# Mutating a nanobody against a DUF2249 protein

The target is a bacterial DUF2249 domain-containing protein, possibly just one domain of it. Its site includes the loop L9–P12, the helical residues E13, M15 and M16, and a loop and helix spanning R37–E48.

Target sequence: MAFLDNRGLEPPEPMMRVLEALARLGPEEELEVLNDRRPLFLYPILEERGYVHETTENPDGTVRIRIRRRQG

Starting nanobody: QVQLQESGGGLVQAGGSLRLSCAASGNVYRFRLMGWYRQAPGKEREFVAGISWSGKTAYADSVKGRFTISRDNAKNTVYLQMNSLKPEDTAVYYCAVEATRLYDPGIPELYWGQGTQVTVSS

Modelled complex:
């Protein structure tokens, strides 16, 4: 499990950090991301590249995104 | 509803330049992040450049130093100046904008242009 805390960063920086982290992620690893907001520009890239993602919204409005490669 | 009007694509020789434009309209609070993606045949869609309302930019590594993104907030228009074009830049370029409609401010949505072809010949 890898973790990335993007809170306090202005878009598009959170997305670029996620993409860099995914390039280094092992094929069986999951990336958990904490963002201030839903990363709308990121989602199309994840889907096109064969990732699955799940976003959970916290009561304070921040979001947690769990990202992994689609399993077969 | 949000409408995007893209322009500026075409055919150009390697080393040349093109300027893409995307004018966004609709009943929105504001267009927050605006940017460009591209997709070459048989390849994954990739982020090219983005610019926030406050003017903060990001670029894909493959275009840094050659492409410049800018925006005119009064016209809700985003521009991509593409210099020193290479055959590898050949793709359909899609404008993308993030906006929250006036009637539903808690639910931002991503809107896509129809795409414009950029072809760079060697």
């Amino acid at each position: 499990m890898a973790f990335l805390d993007n809170r306090g960063l202005e878009p598009p920086e959170p997305m670029m950090r996620v993409l860099e982290a995914l390039a280094r992620l092992g094929p069986e690893e999951e990336l958990e991301v904490l963002n201030d907001r839903r990363p709308l520009f990121l989602y199309p890239i994840l889907e096109e590249r064969g990732y699955v993602h799940e976003t959970t919204e916290n009561p304070d409005g921040t979001v947690r995104i769990r990202i992994r490669r689609r399993q077969g | 509803q949000v409408q995007l009007q893209e322009s500026g694509g075409g055919l150009v020789q390697a080393g040349g330049s093109l300027r893409l434009s995307c004018a966004a309209s609709g009943n929105v609070y504001r267009f927050r992040l605006m940017g460009w993606y591209r997709q070459a045949p048989g390849k994954e869609r990739e982020f090219v450049a983005g610019i926030s309302w406050s003017g903060k930019t990001a670029y894909a590594d493959s275009v840094k130093g050659r492409f410049t993104i800018s925006r005119d907030n009064a016209k809700n228009t985003v521009y991509l100046q593409m210099n020193s074009l290479k055959p590898e830049d050949t793709a359909v370029y899609y404008c993308a904008v993030e906006a929250t409609r006036l009637y539903d401010p808690g639910i931002p949505e991503l809107y896509w242009g129809q795409g414009t072809q950029v072809t760079v010949s060697s």

Numbering runs sequentially along each chain, with no antibody scheme. All structures and binding effects here are computed predictions, not measurements. Each variant is built on and compared with the baseline, the best design so far.

## 1. M34Y and P108I

Nanobody M34, in CDR1, grazes target F41, while P108, in CDR3, rests on target L40. What do tyrosine and isoleucine do here?

Result: The modelled interaction gets weaker, with no reliable pose, so the starting design stays. Both side chains grow, and either might disturb the fit.

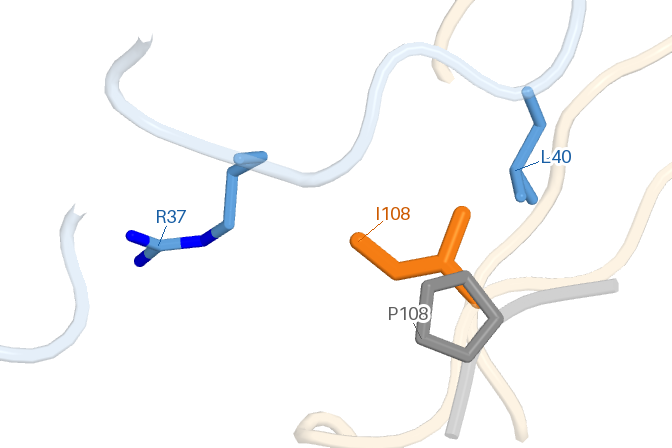
P108I is shown beside target R37 and L40, with the old side chain gray, the new one orange and target residues blue. Here and below, any dashes link polar atoms that lie close in one sampled model; some don't hold up in repeat predictions, and the text doesn't count them.

## 2. E98I

E98, in the nanobody's CDR3, lies against target L40. How does a hydrophobic replacement fare?

Result: The modelled interaction becomes much weaker, and the pose is uncertain. Isoleucine might seem a natural partner for leucine, but the position probably needs glutamate's reach or its ability to hydrogen-bond.

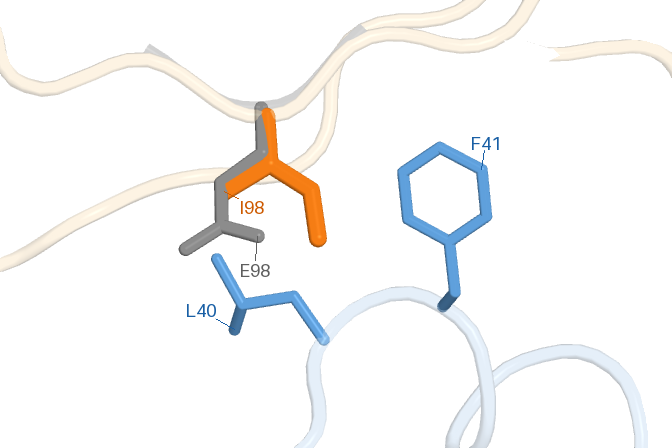
E98I is laid onto the earlier design's pose, near target L40 and F41.

## 3. L33H and T57I

Nanobody L33, in CDR1, sits against target P11, P12 and F41; T57, in CDR2, skims target P12. What follows from histidine and isoleucine?

Result: A far weaker modelled interaction follows, without a dependable pose. A polar ring may suit the proline and phenylalanine surface poorly, though T57I could also contribute.

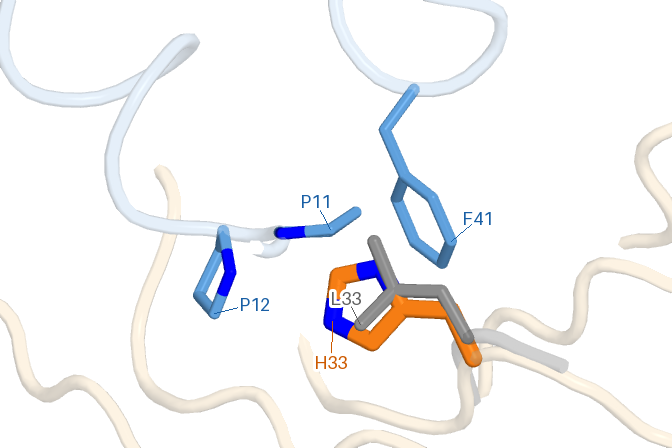
L33H is shown with target P11, P12 and F41.

## 4. Y59N and L110V

The nanobody's Y59, in CDR2, brushes target M16, and L110, in CDR3, covers target L40, F41 and P44. What happens when both shrink?

Result: The modelled interaction weakens sharply, and no pose is trustworthy. Valine may lack the shape to cover this hydrophobic patch, but its effect cannot be separated from losing the tyrosine.

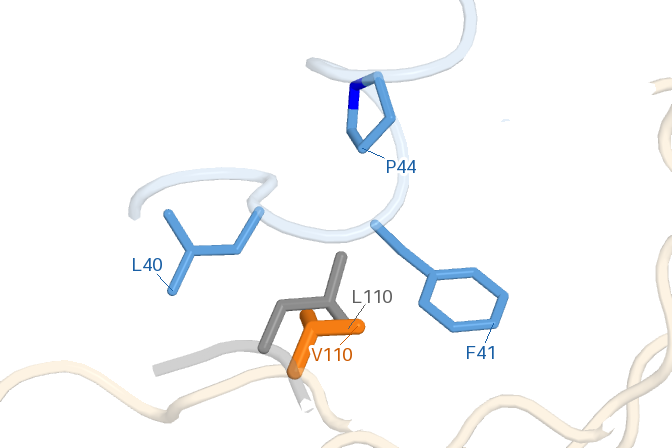
L110V is shown with target L40, F41 and P44.

## 5. S52G and T57A

In CDR2, nanobody S52 lies against target E10 and hydrogen-bonds to it, while T57 grazes target P12. What does removing both hydroxyls do?

Result: The modelled interaction gets stronger, and this variant becomes the baseline. G52 lightly touches target P11 and P12, and A57 still skims P12. Nanobody S54 and K56 lose contact with target E10, and nanobody F47 leaves target M16.

In exchange, nanobody R32 meets target P11, nanobody Y37 meets target P44, and nanobody F47 gains a backbone hydrogen bond to target E48. A slimmer CDR2 may let the whole surface settle differently, though neither mutation earns the credit alone.

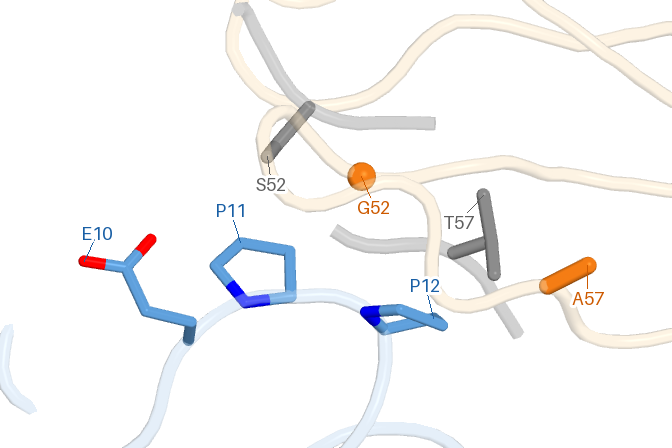
S52G and T57A are shown with target E10, P11 and P12.

## 6. L33V and P105N

Nanobody L33 leans on target P11, P12 and F41, while P105, in CDR3, only brushes target R37. How do valine and asparagine compare?

Result: They leave the modelled interaction much weaker. V33 keeps target P11 and F41 but misses P12, and N105 has no lasting contact. Polar links shift too: nanobody R45 gains a salt bridge to target E48, while nanobody F47 loses its hydrogen bond there. Valine may be too short, or CDR3 may miss proline's rigidity.

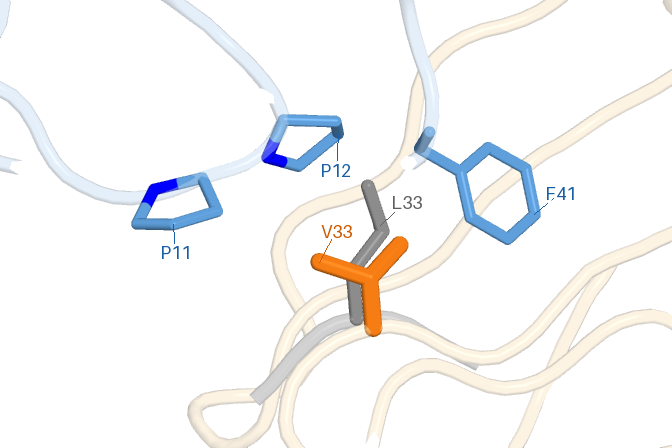
L33V is shown with target P11, P12 and F41.

## 7. K56Y and A58S

In CDR2, nanobody K56 rests on target P12 and forms a salt bridge with target E13; A58 nestles against target P12 and M16. What do tyrosine and serine bring?

Result: The modelled interaction is far weaker, with no clear pose. Tyrosine cannot form the salt bridge, and serine puts a hydroxyl against nonpolar neighbours. Either could be costly.

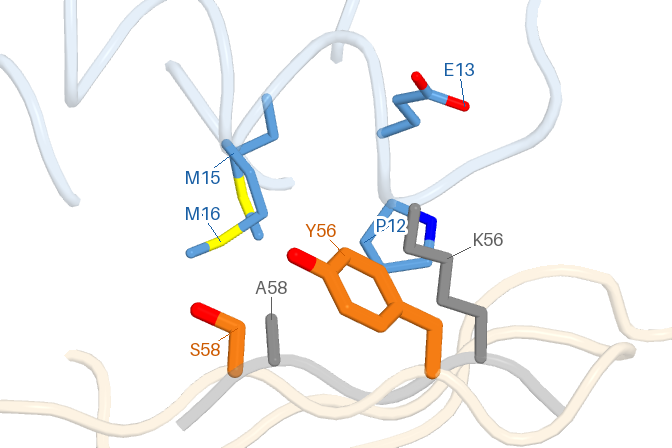
A58S and K56Y are shown with target P12, E13, M15 and M16.

## 8. P108V

In the baseline, nanobody P108 lies against target R37 and L40. What does valine alone do?

Result: It strengthens the modelled interaction and is carried forward. V108 keeps those contacts and adds target R38. Its compact hydrophobic side chain probably suits leucine and the aliphatic stems of the arginines. Isoleucine in variant 1 came with M34Y, so the two are not directly comparable.

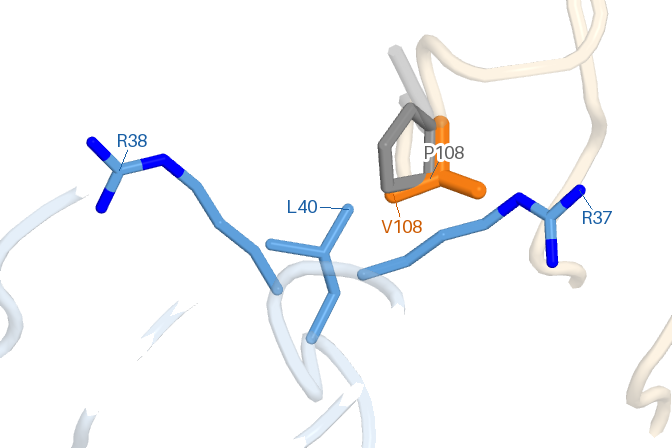
P108V is shown with target R37, R38 and L40.

## 9. G35H

G35, in the nanobody's CDR1, makes only faint contact with target F41. What is the effect of adding a histidine ring?

Result: The modelled interaction gets much weaker, and the pose becomes unreliable. Glycine's lack of a side chain may leave room that target F41 needs.

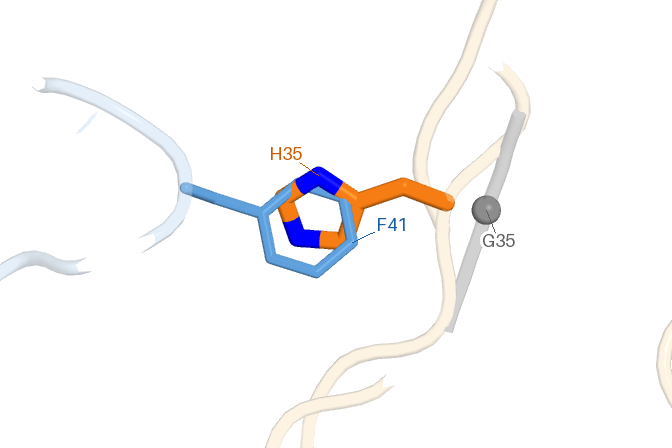
G35H is laid onto the earlier design's pose, beside target F41.

## 10. G35P and E109D

Nanobody G35 grazes target F41, and E109, in CDR3, grazes target L40. What comes of proline and a shorter acid?

Result: The modelled interaction weakens greatly, with no convincing pose. Proline adds bulk and restricts the backbone, which may disrupt position 35, although E109D is not tested alone.

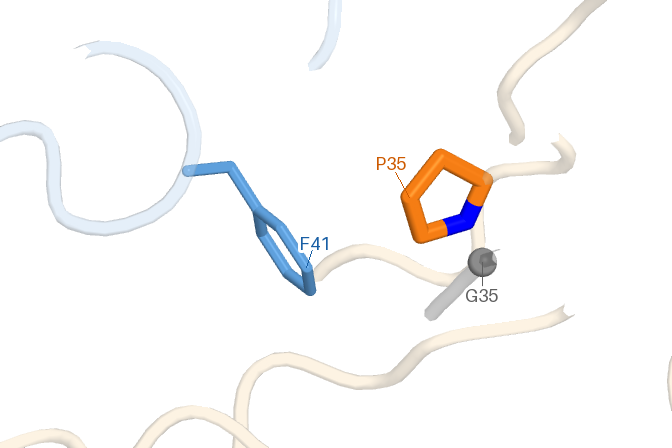
G35P is shown beside target F41.

## 11. T100A and L110I

In CDR3, nanobody T100 skims target R37, and L110 rests on target L40 and F41. How does the pairing of alanine and isoleucine fare?

Result: The modelled interaction turns far weaker. A100 has no stable contact, while I110 touches the same residues as leucine, so the contacts hardly explain the drop. As with valine in variant 4, branching near the backbone may be unwelcome at 110, but both cases include another mutation.

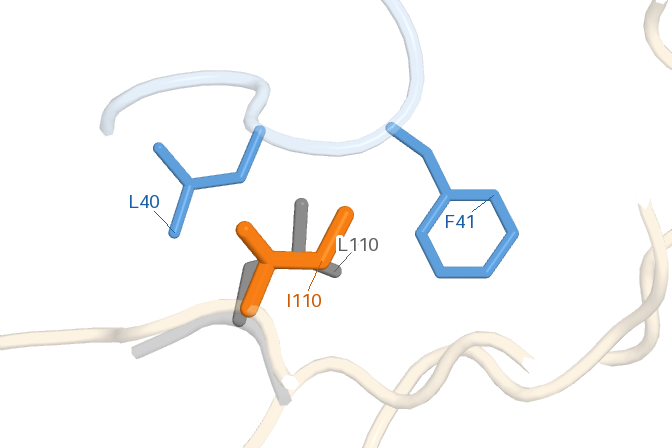
L110I is shown with target L40 and F41.

## 12. G35E

Nanobody G35 sits at the edge of contact with target F41. What does a flexible, charged side chain do there?

Result: A much weaker modelled interaction emerges, without a reliable pose. Histidine, proline and glutamate differ widely in chemistry, so lack of space is the simplest inference.

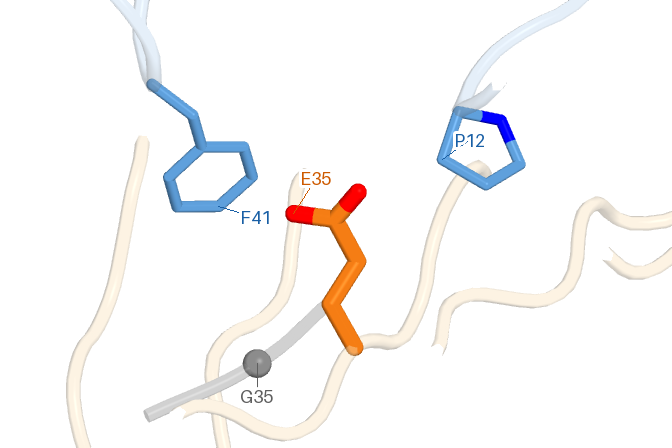
G35E is shown with target P12 and F41.

## 13. L33N and A57V

Nanobody L33 now contacts target P11, P12, M15 and F41, while A57 brushes target P12 and M16. What do asparagine and valine change?

Result: The modelled interaction loses a great deal of strength. N33 retains only target P11 and F41, V57 just grazes target P12, and nanobody R32 loses a salt bridge to target E10. Leucine's hydrophobic reach appears important, though every replacement at 33 has a companion mutation.

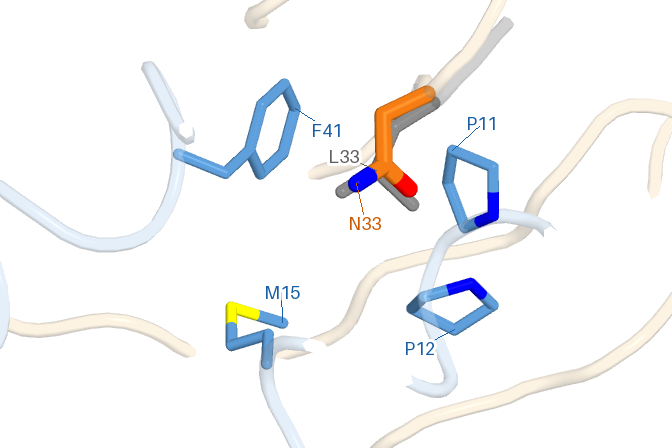
L33N is shown with target P11, P12, M15 and F41.

## 14. V28D and G106R

Nanobody V28, in CDR1, has no consistent target contact, and G106, in CDR3, skims target R37. What happens when both become charged?

Result: The modelled interaction grows stronger, making this the baseline. D28 stays out of steady contact, and R106 lightly touches target R37, D60 and G61. Nanobody E98 gains a hydrogen bond to the backbone of target F41, while nanobody R32, P105 and V108 lose contacts with target R37.

Attraction toward target D60 or a repositioned CDR3 may help, but no salt bridge to D60 appears, and neither mutation is isolated.

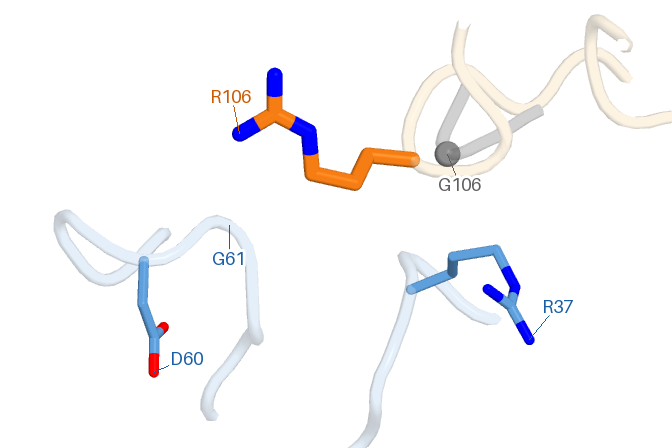
G106R is shown with target R37, D60 and G61.

## 15. A58Y and A96R

Nanobody A58 fits against target P12 and M16, and A96, in CDR3, against target F41. What do larger residues do?

Result: They make the modelled interaction far weaker and the pose uncertain. Both alanines probably occupy tight spaces, and arginine also brings charge to a hydrophobic surface. Either mutation could be responsible.

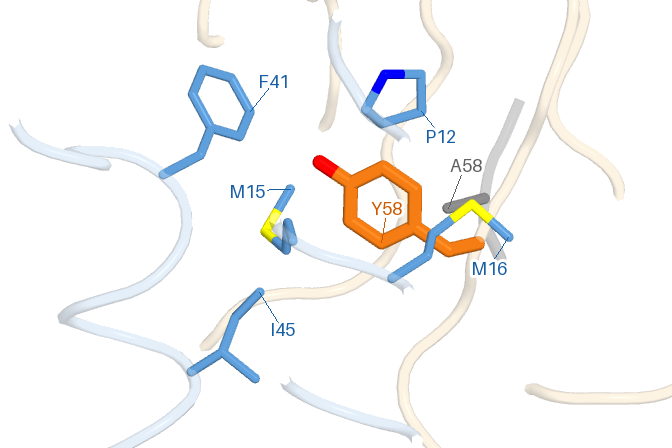
A58Y is shown with target P12, M15, M16, F41 and I45.

## 16. G52M

Nanobody G52 lightly touches target P11 and P12. How does methionine fare beside these prolines?

Result: The modelled interaction becomes much weaker, with no dependable pose. Together with variant 5, this suggests that close approach matters more here than added hydrophobic surface.

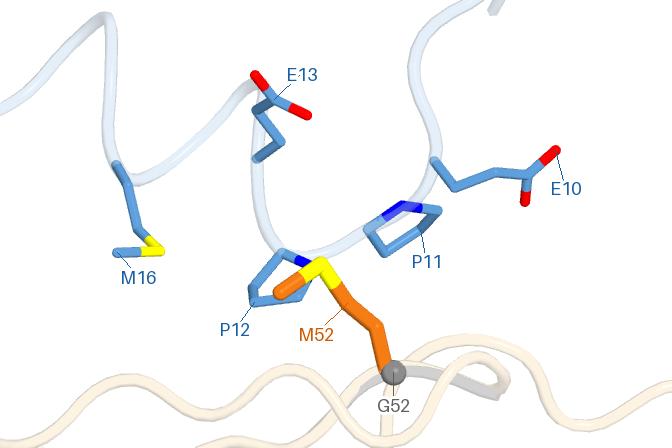
G52M is laid onto the earlier design's pose, near target E10, P11, P12, E13 and M16.

## 17. R32L and V108I

Nanobody R32, in CDR1, forms a salt bridge with target E10 and rests on target P11, but lies near the like-charged target R37. Nanobody V108 contacts target R38 and L40. What do leucine and isoleucine do?

Result: The modelled interaction gets weaker, and the baseline stands. L32 and I108 both reach target R37, I108 keeps valine's contacts, and nanobody L33 adds target M15. Losing the salt bridge may outweigh these gains and the relief of repulsion, or isoleucine may be too bulky.

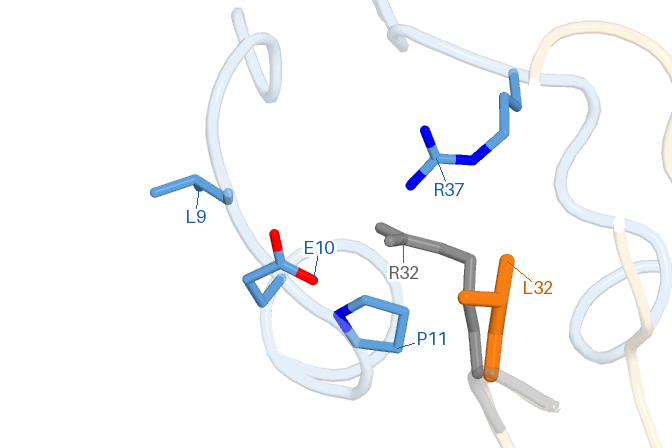
R32L is shown with target L9, E10, P11 and R37.

## The best design

Variant 14 is best overall, carrying V28D, S52G, T57A, G106R and P108V. Its modelled interaction is far stronger than the starting design's, and its interface is confidently predicted.

Final sequence: QVQLQESGGGLVQAGGSLRLSCAASGNDYRFRLMGWYRQAPGKEREFVAGIGWSGKAAYADSVKGRFTISRDNAKNTVYLQMNSLKPEDTAVYYCAVEATRLYDPRIVELYWGQGTQVTVSS

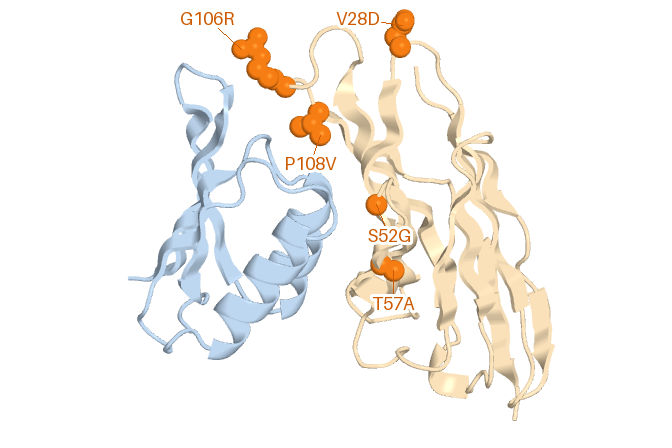
The final complex shows the target in pale blue and the nanobody in pale orange, with side chains that differ from the start as orange spheres.

## What this target wants

The predictions favor a close hydrophobic fit around target F41, supplied by nanobody L33, A96 and L110 and framework Y37 and F47. Nanobody W112 covers target P44, and V108 suits target R38 and L40. The framework contacts are never tested by mutation.

Selected polar links complete the modelled interface: nanobody E98 to the backbone of target L40 and F41, Y37 to the backbone of target F41, F47's backbone to target E48, and R32 to target E10.

The predictions also favor glycine at nanobody positions 35 and 52 and, less certainly, alanine at 57, 58 and 96. They argue against adding bulk at these positions or replacing E98 with isoleucine. Paired mutations further suggest keeping leucine at 33 and 110, where even similar hydrophobic residues accompany large predicted losses.